Editing a minibinder against a DUF3253 protein

The target was the DUF3253 domain-containing protein from an Anaerolineales bacterium.

Target sequence: MNEKPSRLHKQQKVKKKKKRLDEPVVIERIMALCHAVGPTKSITPQQVAAALDEEDWHSYLRPVRVAAAKLARDGRIEILRKGKPVDPDDFKGVIRLRLSSRDEEE

Starting binder sequence: SEEEDQKALDRTFERIYERTTKKYRKKIKKLGLGPGEKRRMMRLAEDEIDFEEFAAQKAAEKAAAERAAAAQ

Co-folded model of the target and the binder:
Amino acid sequence: MNEKPSRLHKQQKVKKKKKRLDEPVVIERIMALCHAVGPTKSITPQQVAAALDEEDWHSYLRPVRVAAAKLARDGRIEILRKGKPVDPDDFKGVIRLRLSSRDEEE
Amino acid sequence: SEEEDQKALDRTFERIYERTTKKYRKKIKKLGLGPGEKRRMMRLAEDEIDFEEFAAQKAAEKAAAERAAAAQ
Repeated sequence: MNEKPSRLHKQQKVKKKKKRLDEPVVIERIMALCHAVGPTKSITPQQVAAALDEEDWHSYLRPVRVAAAKLARDGRIEILRKGKPVDPDDFKGVIRLRLSSRDEEE
Repeated sequence: SEEEDQKALDRTFERIYERTTKKYRKKIKKLGLGPGEKRRMMRLAEDEIDFEEFAAQKAAEKAAAERAAAAQ
């Protein structure tokens, strides 16, 4: 039946015909959700991914983590593990995202 | 409270992470996988964690919504 199991590259292209999500769109979504909950609360990558596309949320988790790292390097948010900021270039496991104290001033 | 709910969810996430990474590391060792296959196996572990954490997040949100609806 399946004439093309060894042609994953072609099938992958067909399966991914949905638009690639630009990093600015992901960044905007992170910042909007962080602002919505306020500077004393945090959000999860799953919450951001679901806000971008609830039915295909999994496709957005890596883009969200990449964008979050960029935002943290820029000082706009903090990436938290167990309530404490972590290195945006070297983090694993469960994280949350929160507005940086520098960015909460508006 | 919202803070207690977040802490409980975080504990669930940590349990999922630890259990799943341990499961896949055992498979890697048992099968004697090389570096490329190890990376692929750990990618599968990440996918499993992602789906389980998402399900836990949605279950927590549903429970909170049901409590709010019952309270009105």

All structures and outcomes here were computed rather than measured, so they are plausible but untested predictions.

Round 1. The starting design, the first incumbent, received F51W in helix 2, where Phe51 rested against target Trp57 and His58. The variant ranked far worse. It could not be placed reliably on the target, perhaps because the larger indole did not fit.

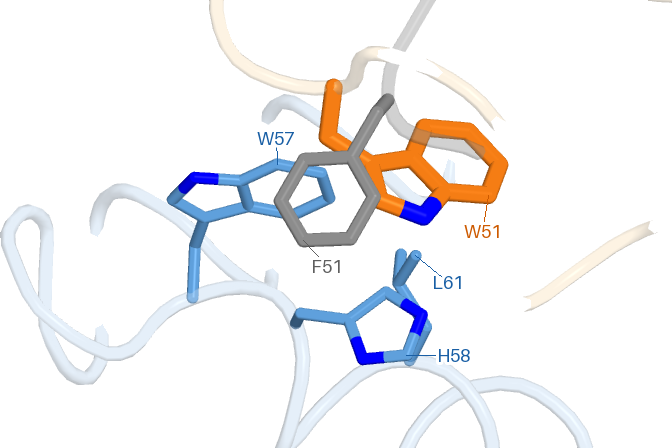
F51W overlaid on the earlier pose near target Trp57, His58 and Leu61, with the old side chain gray, the new orange and target residues blue. Only one of the repeated predictions is pictured each time, with dashes for its possible hydrogen bonds; the description keeps to bonds found in a majority of the models.

Round 2. R39K, F51R and Q57E came together in helix 2. Arg39 had no steady partner, Phe51 met target Trp57 and His58, and Gln57 grazed target Thr44 and Gln47. Predicted affinity was much lower. No dependable pose emerged; lost aromatic packing was a possible cause, though no edit was isolated.

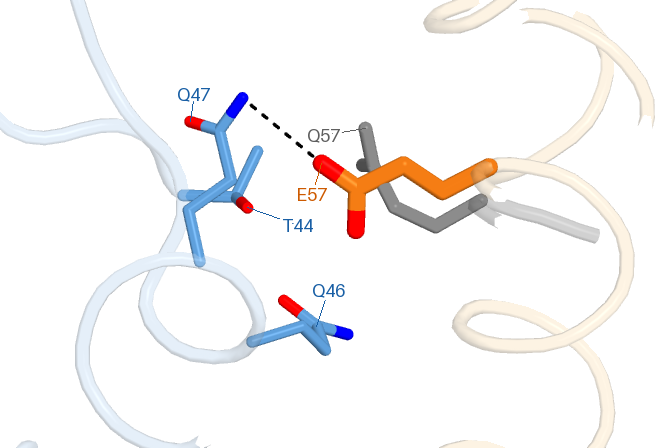
Q57E beside target Thr44, Gln46 and Gln47.

Round 3. F54E replaced the helix 2 ring that lay against target Gln46, Ala50 and Trp57. The predicted effect was strongly negative. The pose became uncertain, and a carboxylate probably suited this largely nonpolar patch poorly.

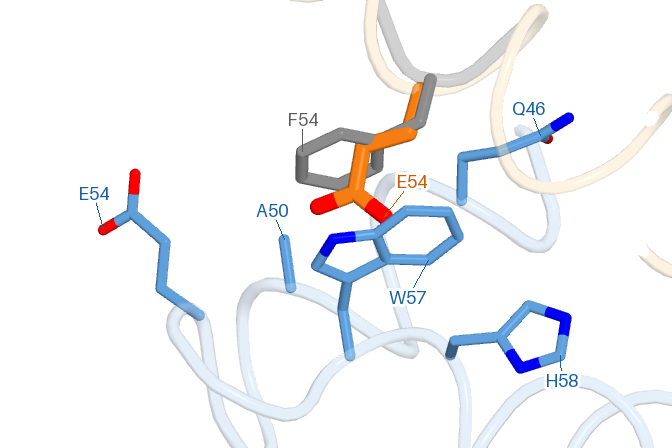
F54E overlaid on the earlier pose, with target Gln46, Ala50 and Trp57.

Round 4. F54V put a small hydrophobic residue in place of the same ring. It ranked worse than the incumbent. No clear placement was found, and valine may have been too short to reach across the patch.

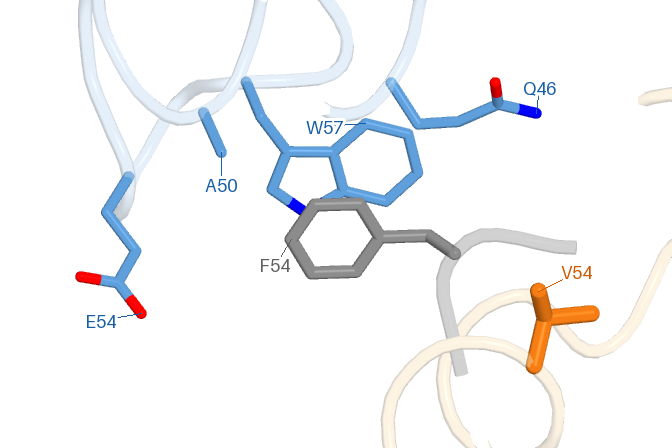
F54V overlaid on the earlier pose, near target Gln46, Ala50 and Trp57.

Round 5. F54I tried isoleucine where Phe54 met target Gln46, Ala50 and Trp57. Predicted affinity was lower. The unresolved pose suggested that hydrophobicity was not enough, and that branching near the backbone might be awkward here.

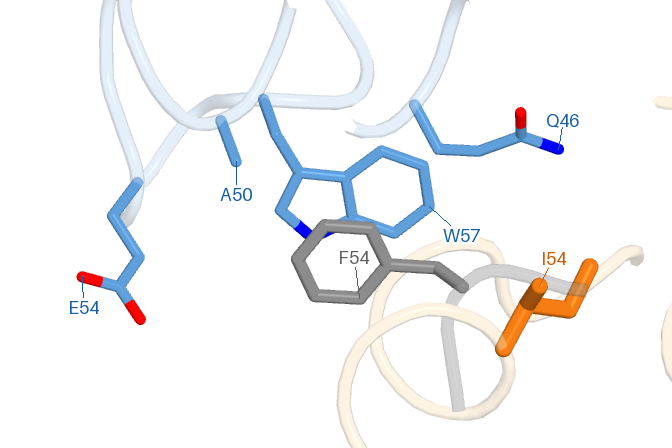
F54I overlaid on the earlier pose, beside target Gln46, Ala50 and Trp57.

Round 6. F54W enlarged the ring on that patch. The predicted effect was negative. The binder's Trp54 lay against target Trp57 and His58, and the pose shifted, probably to accommodate its bulk. Binder Phe13 and Gln57 gained packing, but Glu2, Gln6 and Asp47 lost their respective contacts with target Lys41, Arg96 and His58.

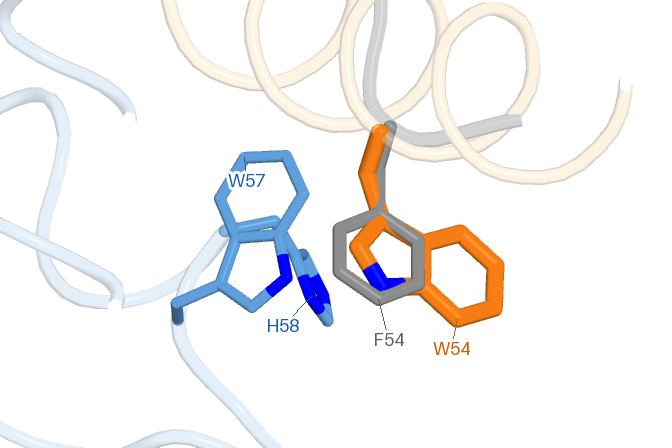
F54W with target Trp57 and His58, the old binder overlaid on the new pose.

Round 7. Q6K, F51Y and F54M were combined. Gln6 in helix 1 had leaned on target Arg96, while both phenylalanines touched target Trp57. This design ranked far better and became the incumbent. Tyr51 kept the contacts with target Trp57 and His58, Met54 met target Gln46 and Trp57, and binder Phe13 and Gln57 also settled against Gln46. Lys6 lay along target Arg96 despite their like charges. Flexible methionine may have allowed a closer fit, but the gain belonged to the edits as a group.

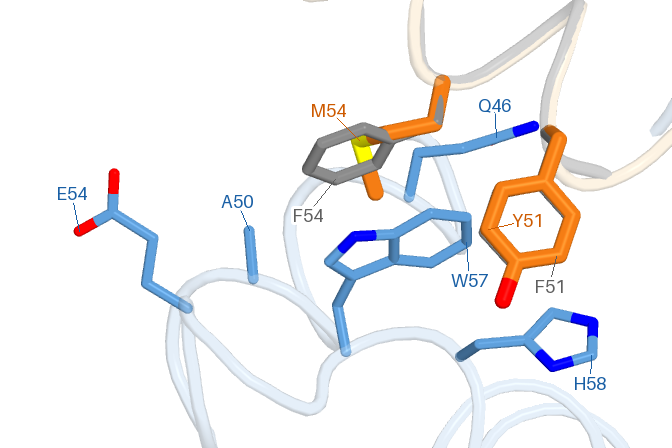
F54M and F51Y with target Gln46, Ala50, Trp57 and His58.

Round 8. E46A, D50L and E61Q removed three acids from helix 2. Asp50 had hydrogen-bonded to target His58 and touched Leu61; Glu46 only brushed target Arg62 and Arg65, as Glu61 did target Gln47. Predicted affinity was far lower. No reliable complex formed, possibly reflecting the lost hydrogen bond and less attraction to a basic surface.

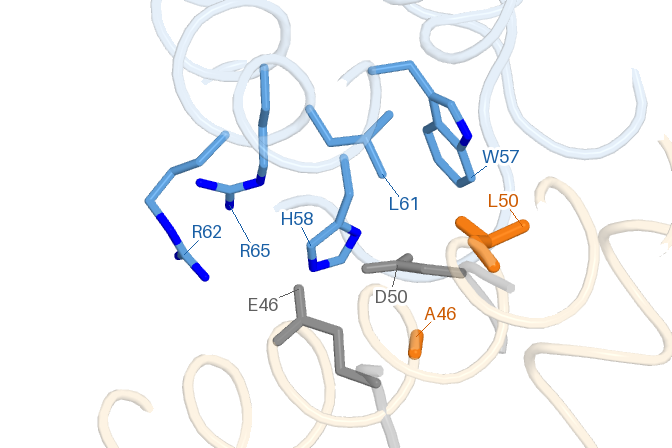
D50L and E46A with target His58, Leu61, Arg62 and Arg65.

Round 9. F13M, M54H and Q57E changed three residues around target Gln46, which also contacted target Val94, Trp57 and Thr44, respectively. The combination ranked far worse. Met13 kept only Val94, Glu57 kept only Gln46, and His54 hydrogen-bonded to target Gln46 and Trp57. Binder Asp50 gained a backbone hydrogen bond to Gln46 as Glu53 lost its bond there, and Lys58 paired with target Glu54. The new polar contacts apparently could not replace those given up.

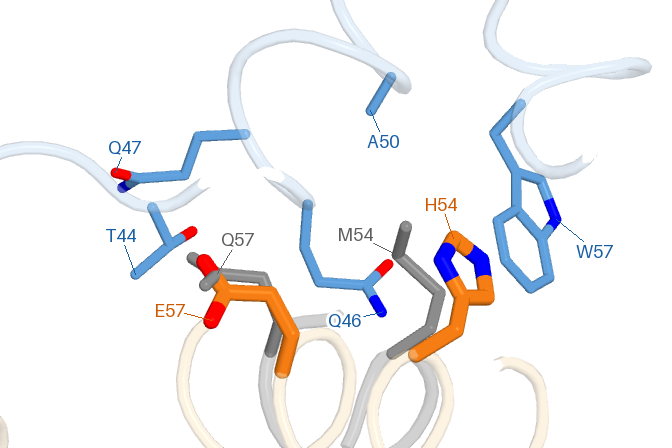
M54H and Q57E with target Thr44, Gln46 and Trp57.

Round 10. D10W replaced the helix 1 aspartate that formed a salt bridge with target Arg96. The predicted effect was sharply negative. The binder had no convincing pose, probably because tryptophan removed the charge pair and added bulk.

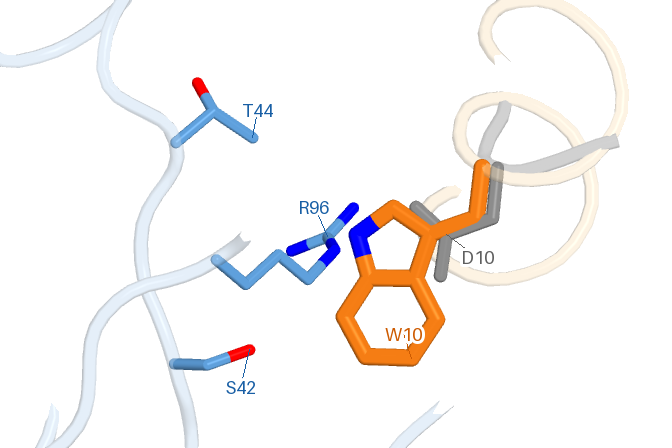
D10W overlaid on the earlier pose, with target Ser42, Thr44 and Arg96.

Round 11. E14T, E46A and M54F spanned both helices. Glu14 had paired with target Arg81 and touched Val94, Glu46 grazed target Arg62 and Arg65, and Met54 met target Gln46 and Trp57. Predicted affinity was much lower. Placement was uncertain; losing the Arg81 salt bridge was one plausible contributor.

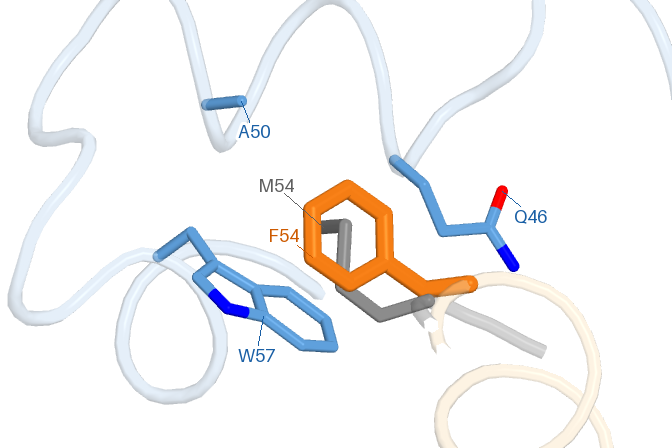
M54F with target Gln46, Ala50 and Trp57.

Round 12. D10E, E53P and K58N altered the salt bridge to target Arg96, a hydrogen bond to target Gln46 and a glancing contact with target Trp57, respectively. The variant ranked far worse. It lacked a trustworthy pose, and proline may have disrupted helix 2, although its effect was not separated from the others.

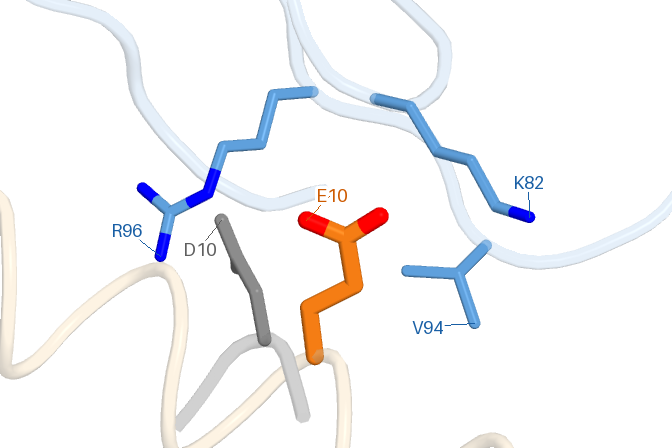
D10E overlaid on the earlier pose, with target Lys82, Val94 and Arg96.

Round 13. K6E, E53N and M54F were tried together. Lys6 had sat beside target Arg96, while Glu53 and Met54 both contacted target Gln46. The predicted effect was negative. Glu6 made a salt bridge with Arg96, Asn53 touched Gln46, and Phe54 regained its original contacts, but binder Phe13 and Gln57 stopped packing against Gln46. A better charge match seemed insufficient to offset the helix 2 changes.

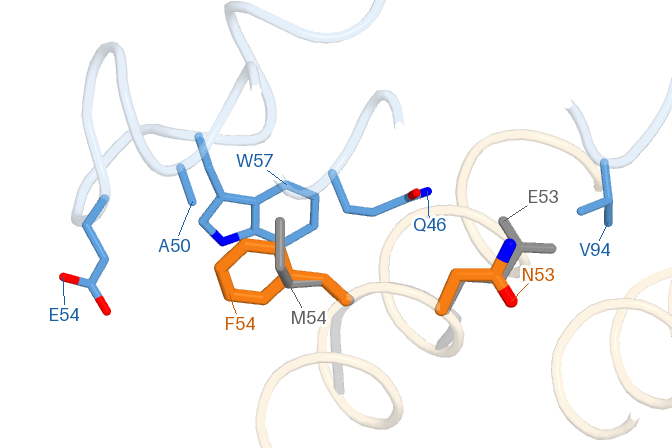
M54F and E53N with target Gln46, Ala50, Trp57 and Val94.

Round 14. F13K replaced the helix 1 ring resting on target Gln46 and Val94. Predicted affinity was far lower. No firm pose remained, as might be expected when a charged side chain faces a nonpolar valine.

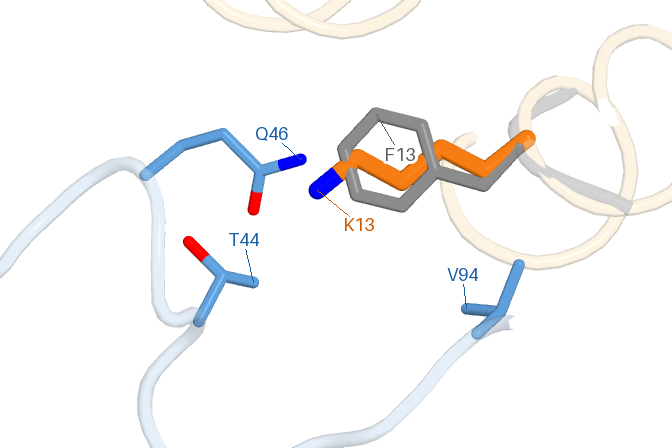
F13K overlaid on the earlier pose, with target Thr44, Gln46 and Val94.

Round 15. E53F exchanged the helix 2 glutamate that hydrogen-bonded to target Gln46 for an aromatic ring. The predicted effect was strongly positive, making this the incumbent. Phe53 lay against both target Gln46 and Val94, while binder Phe13 gave up its Gln46 contact. Covering this surface with a nonpolar ring was probably worth more than the hydrogen bond.

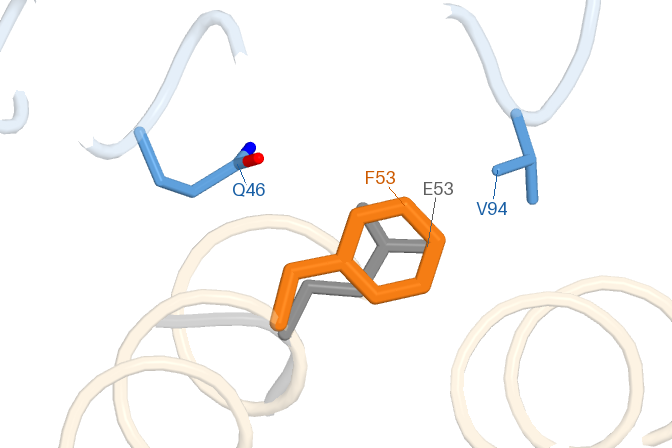
E53F with target Gln46 and Val94.

Round 16. E14D shortened the acid that paired with target Arg81 and leaned on Val94. It ranked far worse. Asp14 made no salt bridge and only skimmed target Lys82 and Val94, although the close like-charge approach of binder Lys6 to target Arg96 also disappeared. Since the edit preserved charge, reach was the likely issue.

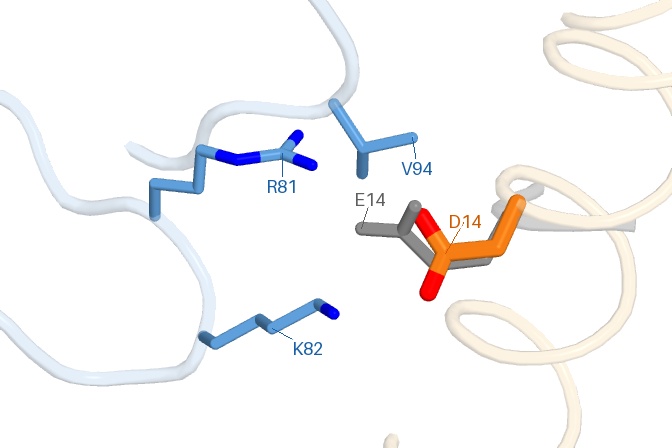
E14D with target Arg81, Lys82 and Val94.

Round 17. E14K, E46L and F53Y came next. Glu14 had paired with target Arg81, Glu46 by now bridged target Arg62 and Arg65, and Phe53 covered target Gln46 and Val94. Predicted affinity was much lower. The complex was poorly defined, plausibly because the arginines lost their acidic partners; tyrosine's own effect remained unknown.

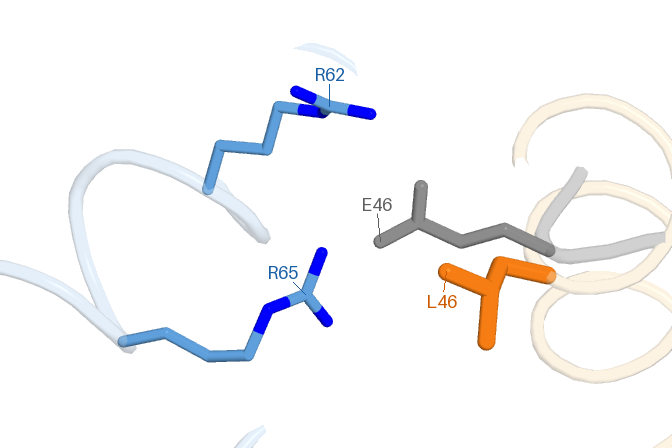
E46L overlaid on the earlier pose, with target Arg62 and Arg65.

Round 18. E14D, Y51D and K58N changed the partner of target Arg81, the ring against target Trp57 and His58, and a lysine just reaching target Glu54. The predicted effect was heavily negative. No credible pose was obtained. E14D had already been costly alone, and removing the ring may have added to that.

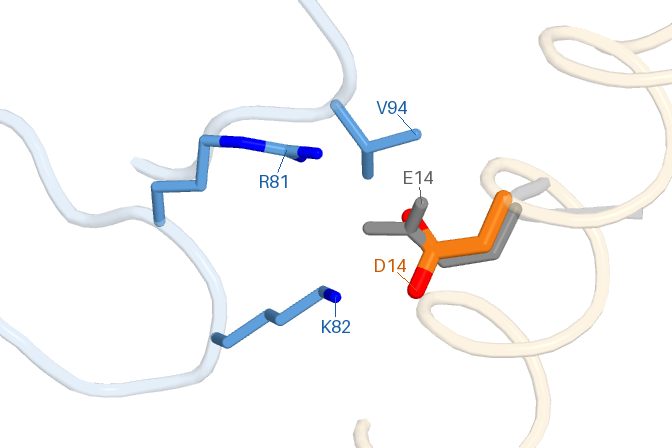
E14D overlaid on the earlier pose, with target Arg81, Lys82 and Val94.

The best design overall was the incumbent from round 15, carrying Q6K, F51Y, E53F and F54M. It ranked far better than the start, and its interface was predicted with confidence.

Final binder sequence: SEEEDKKALDRTFERIYERTTKKYRKKIKKLGLGPGEKRRMMRLAEDEIDYEFMAAQKAAEKAAAERAAAAQ

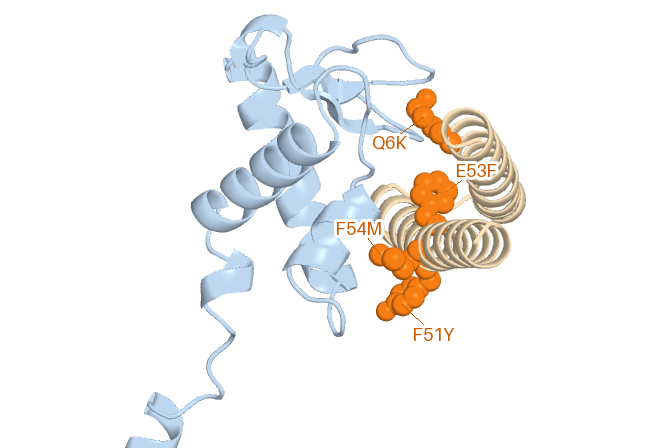
The final complex, with the target pale blue, the binder pale orange and side chains that differ from the start as orange spheres.

Against this target, the predictions favored a nonpolar center bordered by acids. In the center, binder Phe13 and Phe53 covered target Val94, Phe53 and Met54 met target Gln46, and Met54 and Tyr51 lay against target Trp57. Phenylalanine at 53 was the only gain traced to one edit; Lys6, Tyr51 and Met54 were supported as a set. A single six-membered ring appeared to suit position 51.

Around this center, binder Glu2, Asp10, Glu14 and Glu46 paired with target Lys41, Arg96, Arg81 and the Arg62 and Arg65 pair, respectively. Single edits gave the clearest support for keeping Asp10 and the full length of Glu14. Binder Asp50 and Gln57 added hydrogen bonds to target His58 and Thr44.

The predictions argued against lysine at binder position 13, tryptophan at 10, 51 or 54, acidic or beta-branched residues at 54, and combinations that stripped acids from beside the target's arginines.